# Reshaping a nanobody against a YcgL domain protein

The target is the YcgL domain-containing protein DIW64_02940, from Cellvibrionaceae.

Target sequence: MKIICEIYRSPKEEGMYLYVKKEEGLSKVPQELLNMFGRPQQAMVLLLTPGKKLAHASVEKVAESLEEKGFYLQLPPRNERDPEAERLRALNSKLSGN

Starting nanobody, numbered sequentially along the chain: QVQLQESGGGLVQTGGSLRLSCKASGRTSSIKLEAWSRQAPGKQREFVASILPEDGIAYYSGSVKGRFTVSRDNAKETVYLQMNDLKPEDSAVYYCAATEDEGYLDQLSYFEYWGRGTQVTVSS

Here is the predicted structure of the unmutated complex.
Amino acid sequence: MKIICEIYRSPKEEGMYLYVKKEEGLSKVPQELLNMFGRPQQAMVLLLTPGKKLAHASVEKVAESLEEKGFYLQLPPRNERDPEAERLRALNSKLSGN
Amino acid sequence: QVQLQESGGGLVQTGGSLRLSCKASGRTSSIKLEAWSRQAPGKQREFVASILPEDGIAYYSGSVKGRFTVSRDNAKETVYLQMNDLKPEDSAVYYCAATEDEGYLDQLSYFEYWGRGTQVTVSS
């Protein structure tokens, strides 16, 4: 398994990143999620391979989300002092069925 | 250890073409990803293109996509950068780079080995 991911940074929240498959881009990301995320700022391009160590997520979880939904949202630690980030966390959980 | 040597730079007119070469020597079997970068005077070093030696998968910066092509001849341990439709803003010193870590295709800080660079000058 090799997946070329584009990774976008949120202008609204540090530590918040949106992963998409390069060939699909943002096309499968729900508009409501994008509205809360802010204008995506492309940060890096990652090659996902089996066994790779990611600082903030497992490769398997990211790959599964990309194949099933077309995106993966990496969230910072919970912070009740940041209600916008917590609303997005709730939306993302609803979208993932987790 | 890996050593990289660029060649093929020069002076060319707007709209012209050049082909850069980067020959790798030393412990080249450890290389997992190779890239081209460039740096114009007074500007930060910029990612141009990268290629995986294993399967030839390539990635391009938006500024060069459609005009530049990266390729690799594995038998010669040589990476090429074919530059077409050159513009004055493409003028820079072009550097070849390599790394044993294929994780990020466009993050120059992860590249361990660097060539000395070759000058490309595009006249208007």
């Amino acid at each position: 398994m090799k997946i070329i991911c584009e990774i976008y940074r949120s202008p609204k929240e540090e530590g918040m990143y949106l992963y998409v498959k390069k060939e699909e881009g943002l096309s499968k990301v729900p508009q409501e999620l994008l509205n809360m995320f802010g204008r995506p700022q492309q940060a890096m391009v990652l090659l996902l391979t089996p066994g790779k160590k990611l600082a903030h997520a497992s490769v398997e979880k990211v790959a599964e989300s990309l194949e099933e939904k077309g995106f993966y949202l990496q969230l910072p630690p919970r912070n009740e002092r940041d209600p916008e980030a917590e609303r997005l966390r709730a939306l993302n959980s609803k979208l993932s069925g987790n | 250890q890996v050593q990289l040597q660029e060649s093929g730079g020069g002076l060319v007119q707007t709209g012209g073409s050049l082909r850069l070469s980067c020959k790798a020597s030393g412990r080249t079997s450890s290389i997992k990803l190779e890239a081209w970068s460039r740096q114009a005077p007074g500007k930060q070093r910029e990612f141009v293109a990268s290629i995986l030696p294993e399967d030839g998968i390539a990635y391009y910066s938006g500024s060069v996509k459609g005009r530049f092509t990266v390729s690799r001849d594995n038998a010669k341990e040589t990476v090429y950068l074919q530059m077409n439709d050159l513009k004055p803003e493409d003028s820079a010193v072009y550097y070849c780079a390599a790394t044993e870590d294929e994780g990020y295709l466009d993050q120059l800080s992860y590249f361990e080995y660097w060539g000395r660079g070759t000058q490309v000058t595009v006249s208007s």

Every effect on binding here is inferred from computed models of the complex, and neither structures nor outcomes are measured.

## p.Glu54Trp, p.Glu102Trp and p.Asp106Glu

Our first mutant combines p.Glu54Trp, p.Glu102Trp and p.Asp106Glu, and is predicted to bind far more weakly than the start. Originally, Glu54 in the nanobody's CDR2 loop forms a salt bridge with target Lys2. In CDR3, Glu102 rests against target Leu47, and Asp106 hydrogen-bonds to the backbone of target Val45. The mutant has no reliable pose, so we cannot single out a replacement. The start remains the running best.

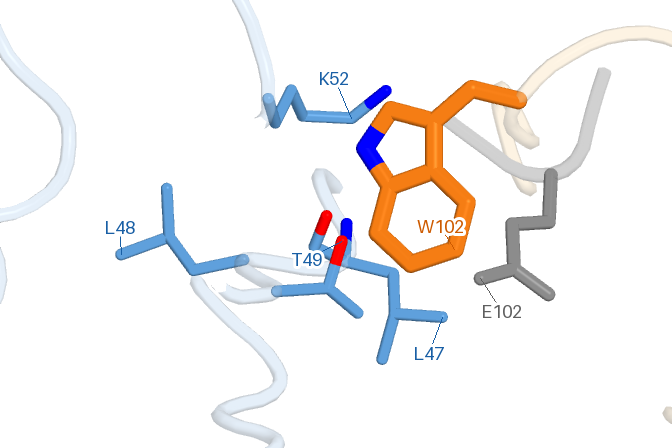
Here p.Glu102Trp is laid onto the earlier pose near target Leu47 and Lys52, with the old side chain gray, the new one orange and target residues blue. Here and below, any dashes link polar atoms that lie close in one sampled model; the description keeps to bonds found in a majority of the models.

## p.Leu105Arg

On its own, p.Leu105Arg is predicted to impair binding severely. Leu105, in CDR3, lies against Ile4, Val45 and Leu47 on the target's strands, and its backbone pairs with that of Val45. With arginine, the complex cannot be modelled confidently. A long, charged side chain probably suits this greasy patch poorly, so leucine stays.

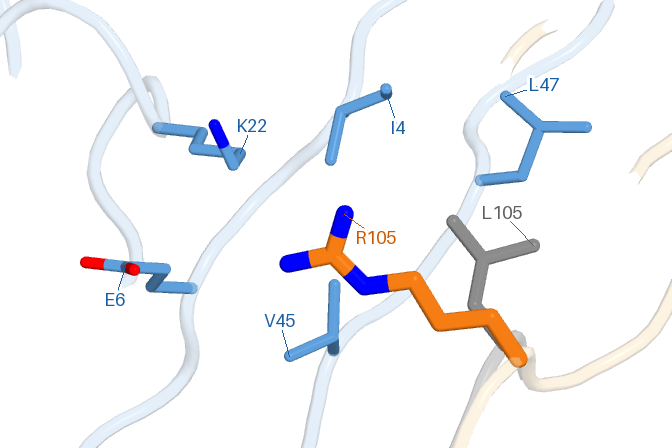
The p.Leu105Arg replacement is overlaid on the earlier pose beside target Ile4, Val45 and Leu47.

## p.Asp55Ser and p.Glu102Leu

Together, p.Asp55Ser and p.Glu102Leu are expected to hurt. Serine gives up the salt bridge from Asp55 in CDR2 to target Lys2. Leu102 still meets target Leu47 and adds a backbone hydrogen bond to target Lys52, but the nanobody's Leu52 loses its hold on Leu47. Removing acids near target lysines may be the cost, and we keep neither replacement.

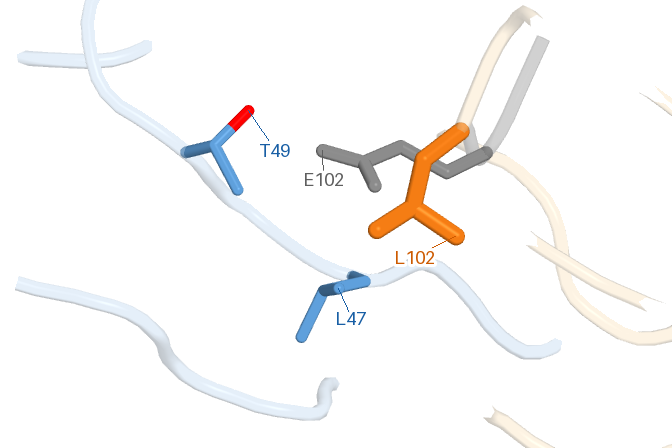
This view shows p.Glu102Leu with target Leu47 and Thr49.

## p.Tyr104Arg

With p.Tyr104Arg, the nanobody is predicted to bind much worse. The tyrosine ring in CDR3 covers target Met44 and Leu46, whereas arginine yields no dependable pose. These nonpolar neighbors presumably offer a charge little compensation for lost water. We stay with the start.

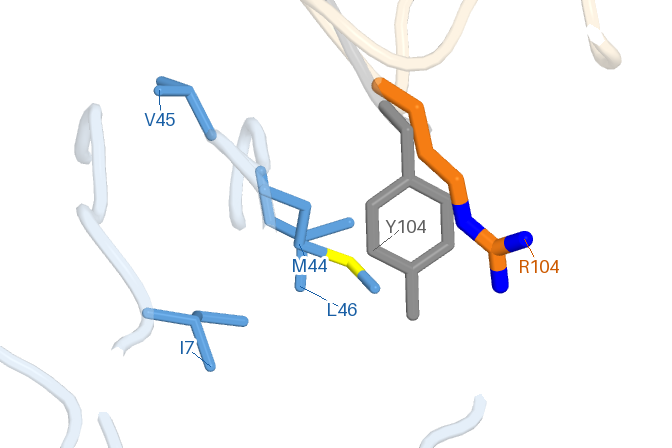
Target Ile7, Met44, Val45 and Leu46 appear around p.Tyr104Arg.

## p.Tyr104Ile

At the same position, p.Tyr104Ile is predicted to improve binding. Isoleucine only grazes target Met44, Val45 and Leu46, while Tyr59 in the nanobody's CDR2 gains a hydrogen bond to target Glu6. Lighter packing does not explain the gain, though a small shift in the pose might. This mutant becomes the running best.

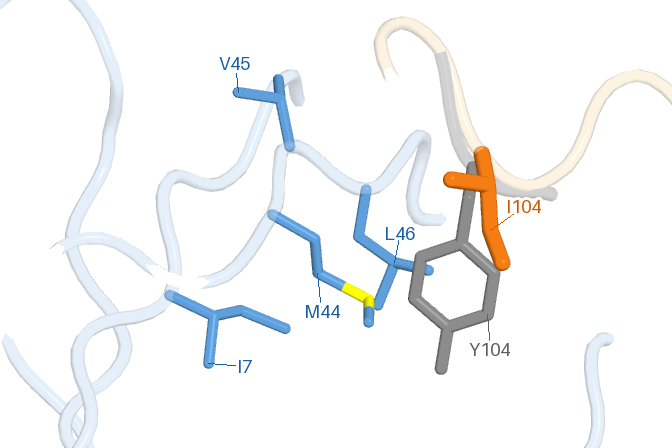
The p.Tyr104Ile replacement is shown with target Met44, Val45 and Leu46.

## p.Asp55His, p.Gly103Lys and p.Leu105Val

The combination of p.Asp55His, p.Gly103Lys and p.Leu105Val is expected to hurt badly. In the running best, Asp55 pairs with target Lys2, Gly103 bonds backbone to backbone with target Leu47, and Leu105 covers the hydrophobic patch. No trustworthy pose emerges for the mutant. The lost acid, a positive charge near target Lys52 and valine's shorter reach are all possible causes. We discard the set.

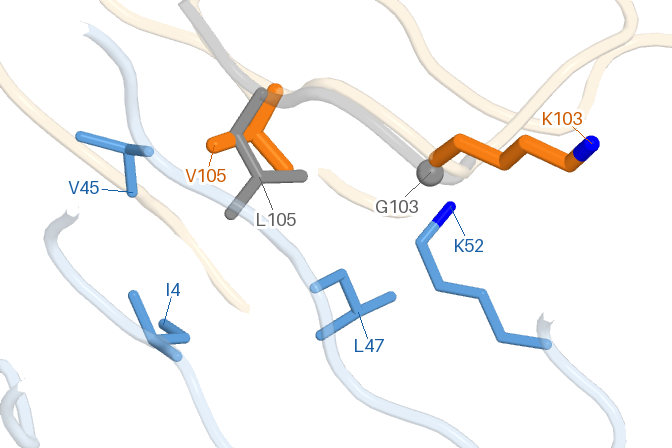
Here p.Leu105Val and p.Gly103Lys are placed on the earlier pose by target Ile4, Val45, Leu47 and Lys52.

## p.Glu102Asp and p.Gly103Phe

A mutant carrying p.Glu102Asp and p.Gly103Phe is predicted to bind more tightly. The shorter acid stays against target Leu47 and now forms a salt bridge with Lys52, in a target loop. Phe103 preserves glycine's backbone bond while laying a ring against target Leu46 and Lys52. The nanobody's Ile104 and Leu105 also settle onto Leu46.

Charge pairing and added nonpolar packing could both contribute, and we cannot divide the credit. Both replacements join Ile104 in the running best.

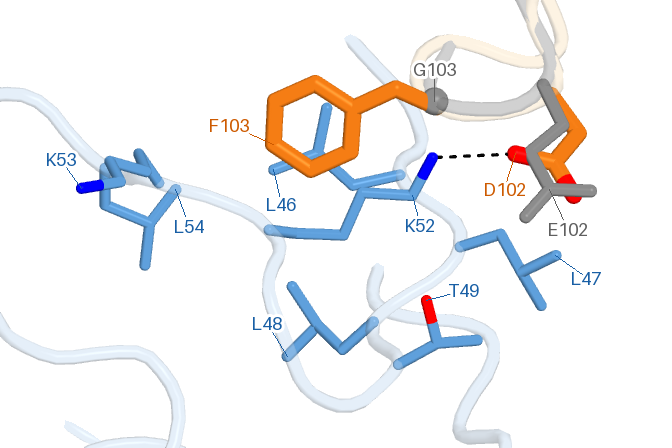
The p.Gly103Phe and p.Glu102Asp replacements are drawn with target Leu46, Leu47 and Lys52.

## p.Ser30Gly, p.Ile104Tyr and p.Ser109Asn

Making p.Ser30Gly, p.Ile104Tyr and p.Ser109Asn leaves predicted binding about the same. The restored tyrosine reaches target Met44 as well as Leu46. Positions 30 in CDR1 and 109 in CDR3 have no lasting target contact before or after. Broader contact brings no net gain here, and the running best keeps Ile104.

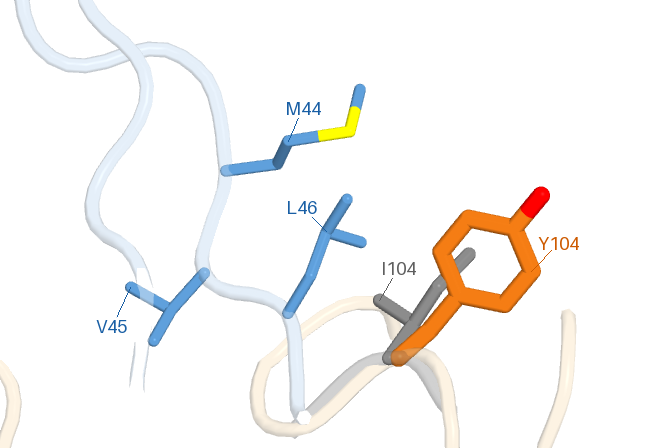
This close-up shows p.Ile104Tyr beside target Met44, Val45 and Leu46.

## p.Ser30Gly, p.Lys32Asn and p.Ile57Thr

Next come p.Ser30Gly, p.Lys32Asn and p.Ile57Thr, which are predicted to impair binding. Neither CDR1 position engages the target steadily in either design. In CDR2, Thr57 touches target Ile4 just as Ile57 does. The more polar threonine may be a poorer partner, but the contacts leave the cause open. None is carried forward.

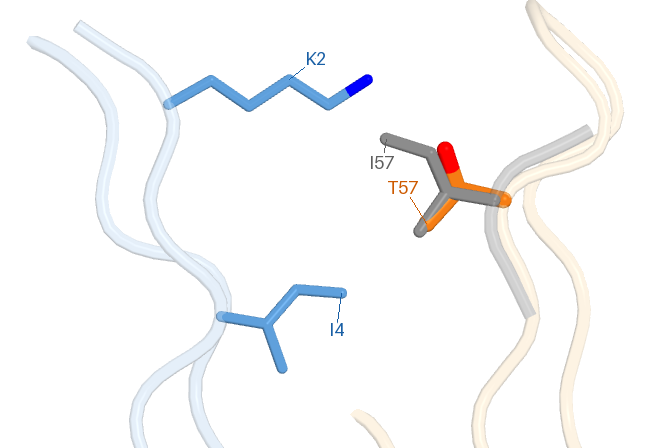
Target Lys2 and Ile4 are shown near p.Ile57Thr.

## p.Asp106Phe

The single replacement p.Asp106Phe is predicted to weaken binding sharply. Asp106 sits against target Met44 and Val45 and hydrogen-bonds to the Val45 backbone. Phenylalanine's side chain cannot make that bond, and its pose is uncertain. Despite the hydrophobic neighbors, this spot seems to need a compact polar group, so we retain aspartate.

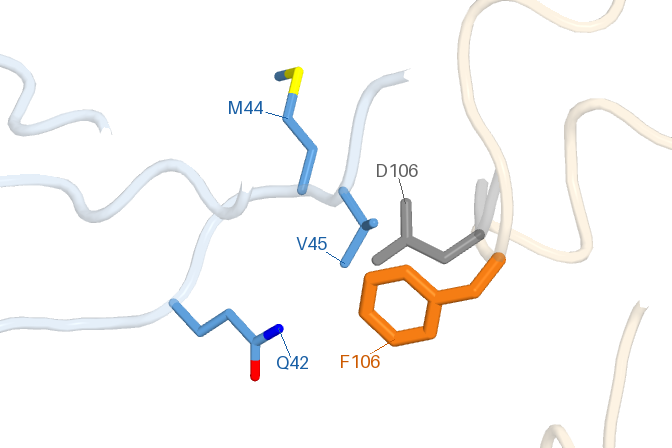
The p.Asp106Phe replacement appears with target Gln42, Met44 and Val45.

## p.Ile104Tyr, p.Ser109Asn and p.Tyr110Lys

Now p.Ile104Tyr, p.Ser109Asn and p.Tyr110Lys arrive together, and they are expected to help. Tyrosine again extends the packing from target Leu46 to Met44, while CDR3 positions 109 and 110 make no stable target contact in either form.

The earlier mutant with Tyr104 and Asn109 was neutral, so the difference points to gaining Lys110, keeping Ser30, or both. The contacts do not tell us why. All three replacements enter the running best, alongside Asp102 and Phe103.

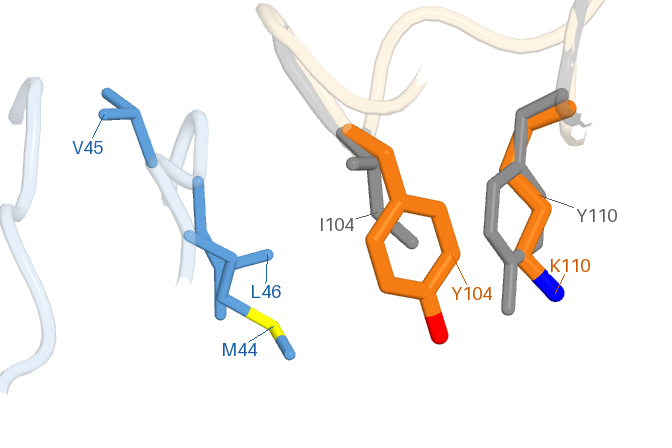
Here p.Ile104Tyr and p.Tyr110Lys are shown with target Met44, Val45 and Leu46.

## p.Ala58Arg, p.Tyr59Phe and p.Leu105Trp

With p.Ala58Arg, p.Tyr59Phe and p.Leu105Trp, predicted binding is far worse. Ala58 has no steady partner, but Tyr59 hydrogen-bonds to target Glu6 and Gln42 and leans on Lys22 and Val45. Phenylalanine lacks its hydroxyl, and tryptophan may overcrowd the patch that Leu105 fits. Without a credible pose these remain guesses, and the running best stands.

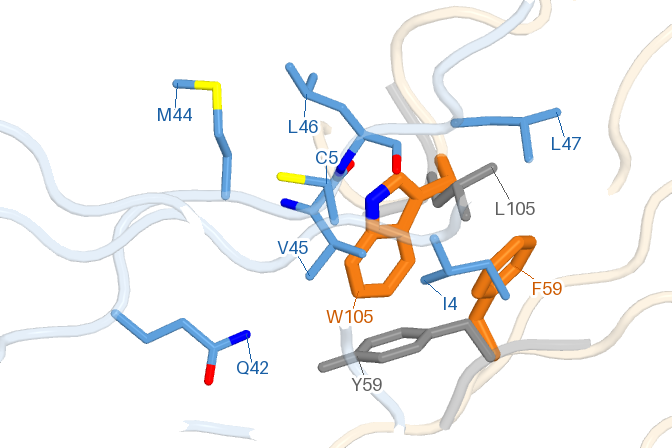
The p.Leu105Trp and p.Tyr59Phe replacements are superimposed on the earlier pose near target Ile4, Gln42, Val45 and Leu47.

## p.Asp102Tyr and p.Tyr104Thr

Pairing p.Asp102Tyr with p.Tyr104Thr is predicted to impair binding greatly. Thr104 still contacts target Met44 and Leu46, but Tyr102 merely brushes target Leu47 and cannot form aspartate's salt bridge to Lys52.

The nanobody's Asp101 also loses its bridge to that lysine, and Asp106 leaves target Met44. Phe103 trades its backbone bond with target Leu47 for one to Lys52. CDR3 appears to slip from its seat, which a new contact between Ile57 and target Lys2 does not offset. We set this mutant aside.

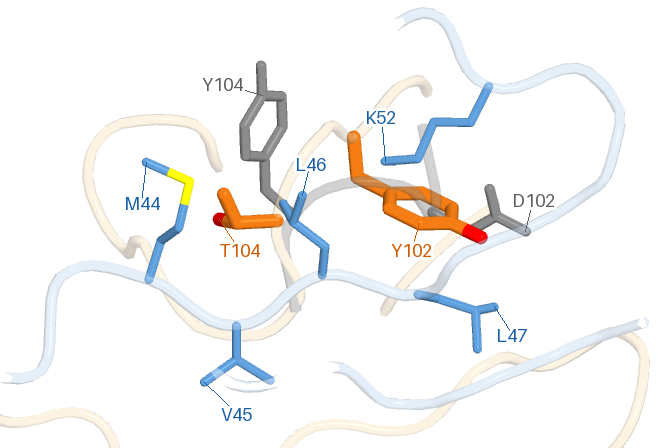
Target Met44, Leu46, Leu47 and Lys52 are drawn with p.Tyr104Thr and p.Asp102Tyr.

## p.Glu54Asp and p.Asp102Pro

The mutant with p.Glu54Asp and p.Asp102Pro is predicted to bind more weakly. Asp54 keeps the charge but apparently lacks the reach to hold target Lys2. Pro102 retains the packing on target Leu47 without the salt bridge to Lys52. In CDR2, Ile57 and Tyr59 also lose their links to target Ile4 and Glu6, respectively. Either replacement could be responsible, and neither is kept.

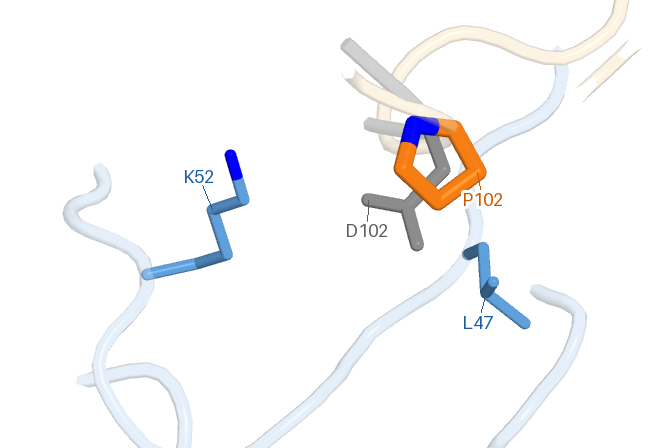
This view shows p.Asp102Pro next to target Leu47 and Lys52.

## p.Leu105Gln

Taken alone, p.Leu105Gln is expected to hurt a great deal. Leu105 in the running best touches target Ile4, Val45, Leu46 and Leu47, and glutamine gives no convincing pose. Glutamine is uncharged and close to leucine in size, which suggests that polarity itself is unwelcome here. Leucine remains.

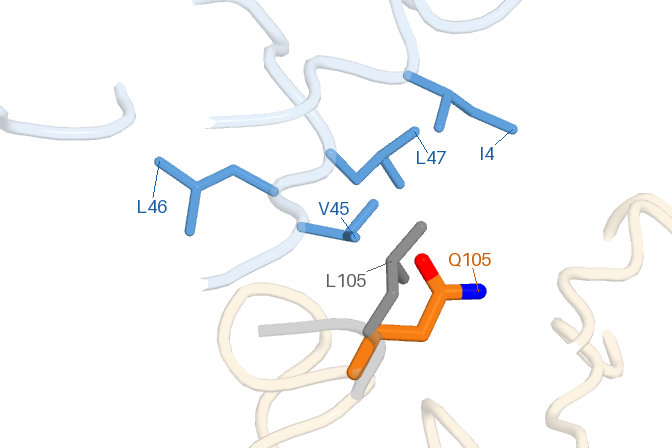
The p.Leu105Gln replacement is laid onto the earlier pose among target Ile4, Val45, Leu46 and Leu47.

## p.Glu54Asp, p.Asp102Pro and p.Phe103Gln

Combining p.Glu54Asp, p.Asp102Pro and p.Phe103Gln is predicted to make binding much worse. The same salt bridges disappear as before, as does the bond from Tyr59 to target Glu6. Gln103 keeps the backbone pairing with target Leu47 and adds a hydrogen bond to the backbone of target Lys53. Yet its packing shrinks to Leu46, and the nanobody's Leu105 comes away from target Leu46 and Leu47.

Only Gln103 separates this from the milder p.Glu54Asp and p.Asp102Pro mutant, so the ring seems to matter, at least in that background. The running best is unchanged.

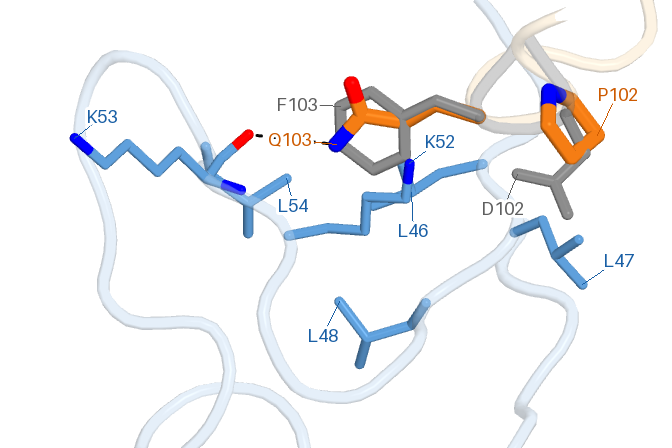
Here p.Phe103Gln and p.Asp102Pro appear with target Leu46, Leu47, Lys52 and Lys53.

## The resulting nanobody

The best design overall carries p.Glu102Asp, p.Gly103Phe, p.Ser109Asn and p.Tyr110Lys, with position 104 back at tyrosine. It has a confidently modelled interface and is predicted to bind far better than the start.

Its sequence is: QVQLQESGGGLVQTGGSLRLSCKASGRTSSIKLEAWSRQAPGKQREFVASILPEDGIAYYSGSVKGRFTVSRDNAKETVYLQMNDLKPEDSAVYYCAATEDDFYLDQLNKFEYWGRGTQVTVSS

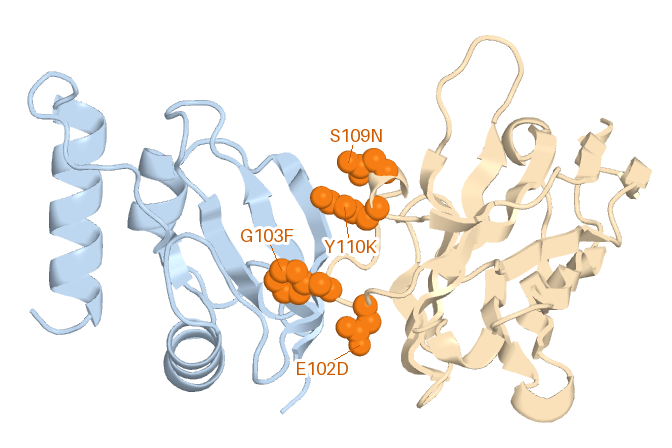
The whole complex shows the target in pale blue, the nanobody in pale orange and side chains that differ from the start as orange spheres.

## What this target wants

The predictions favor a CDR3 that runs along the target strand from Ala43 to Leu47, hydrogen-bonding to its backbone through nanobody residues 103, 105, 106 and 107. On that frame they favor leucine at 105, phenylalanine at 103, tyrosine or isoleucine at 104, and aspartate at 106.

Around this core, the favored models pair nanobody Asp101 and Asp102 with target Lys52, and Glu54 and Asp55 with target Lys2. They also keep the Tyr59 hydroxyl for target Glu6 and Gln42. Most of the evidence for these positions comes from combined replacements.

The clearest things to avoid, by these predictions, are polar or charged side chains at 105, arginine at 104 and a bulky ring at 106. More tentatively, avoid removing the acids that pair with the target's lysines, or shortening Glu54.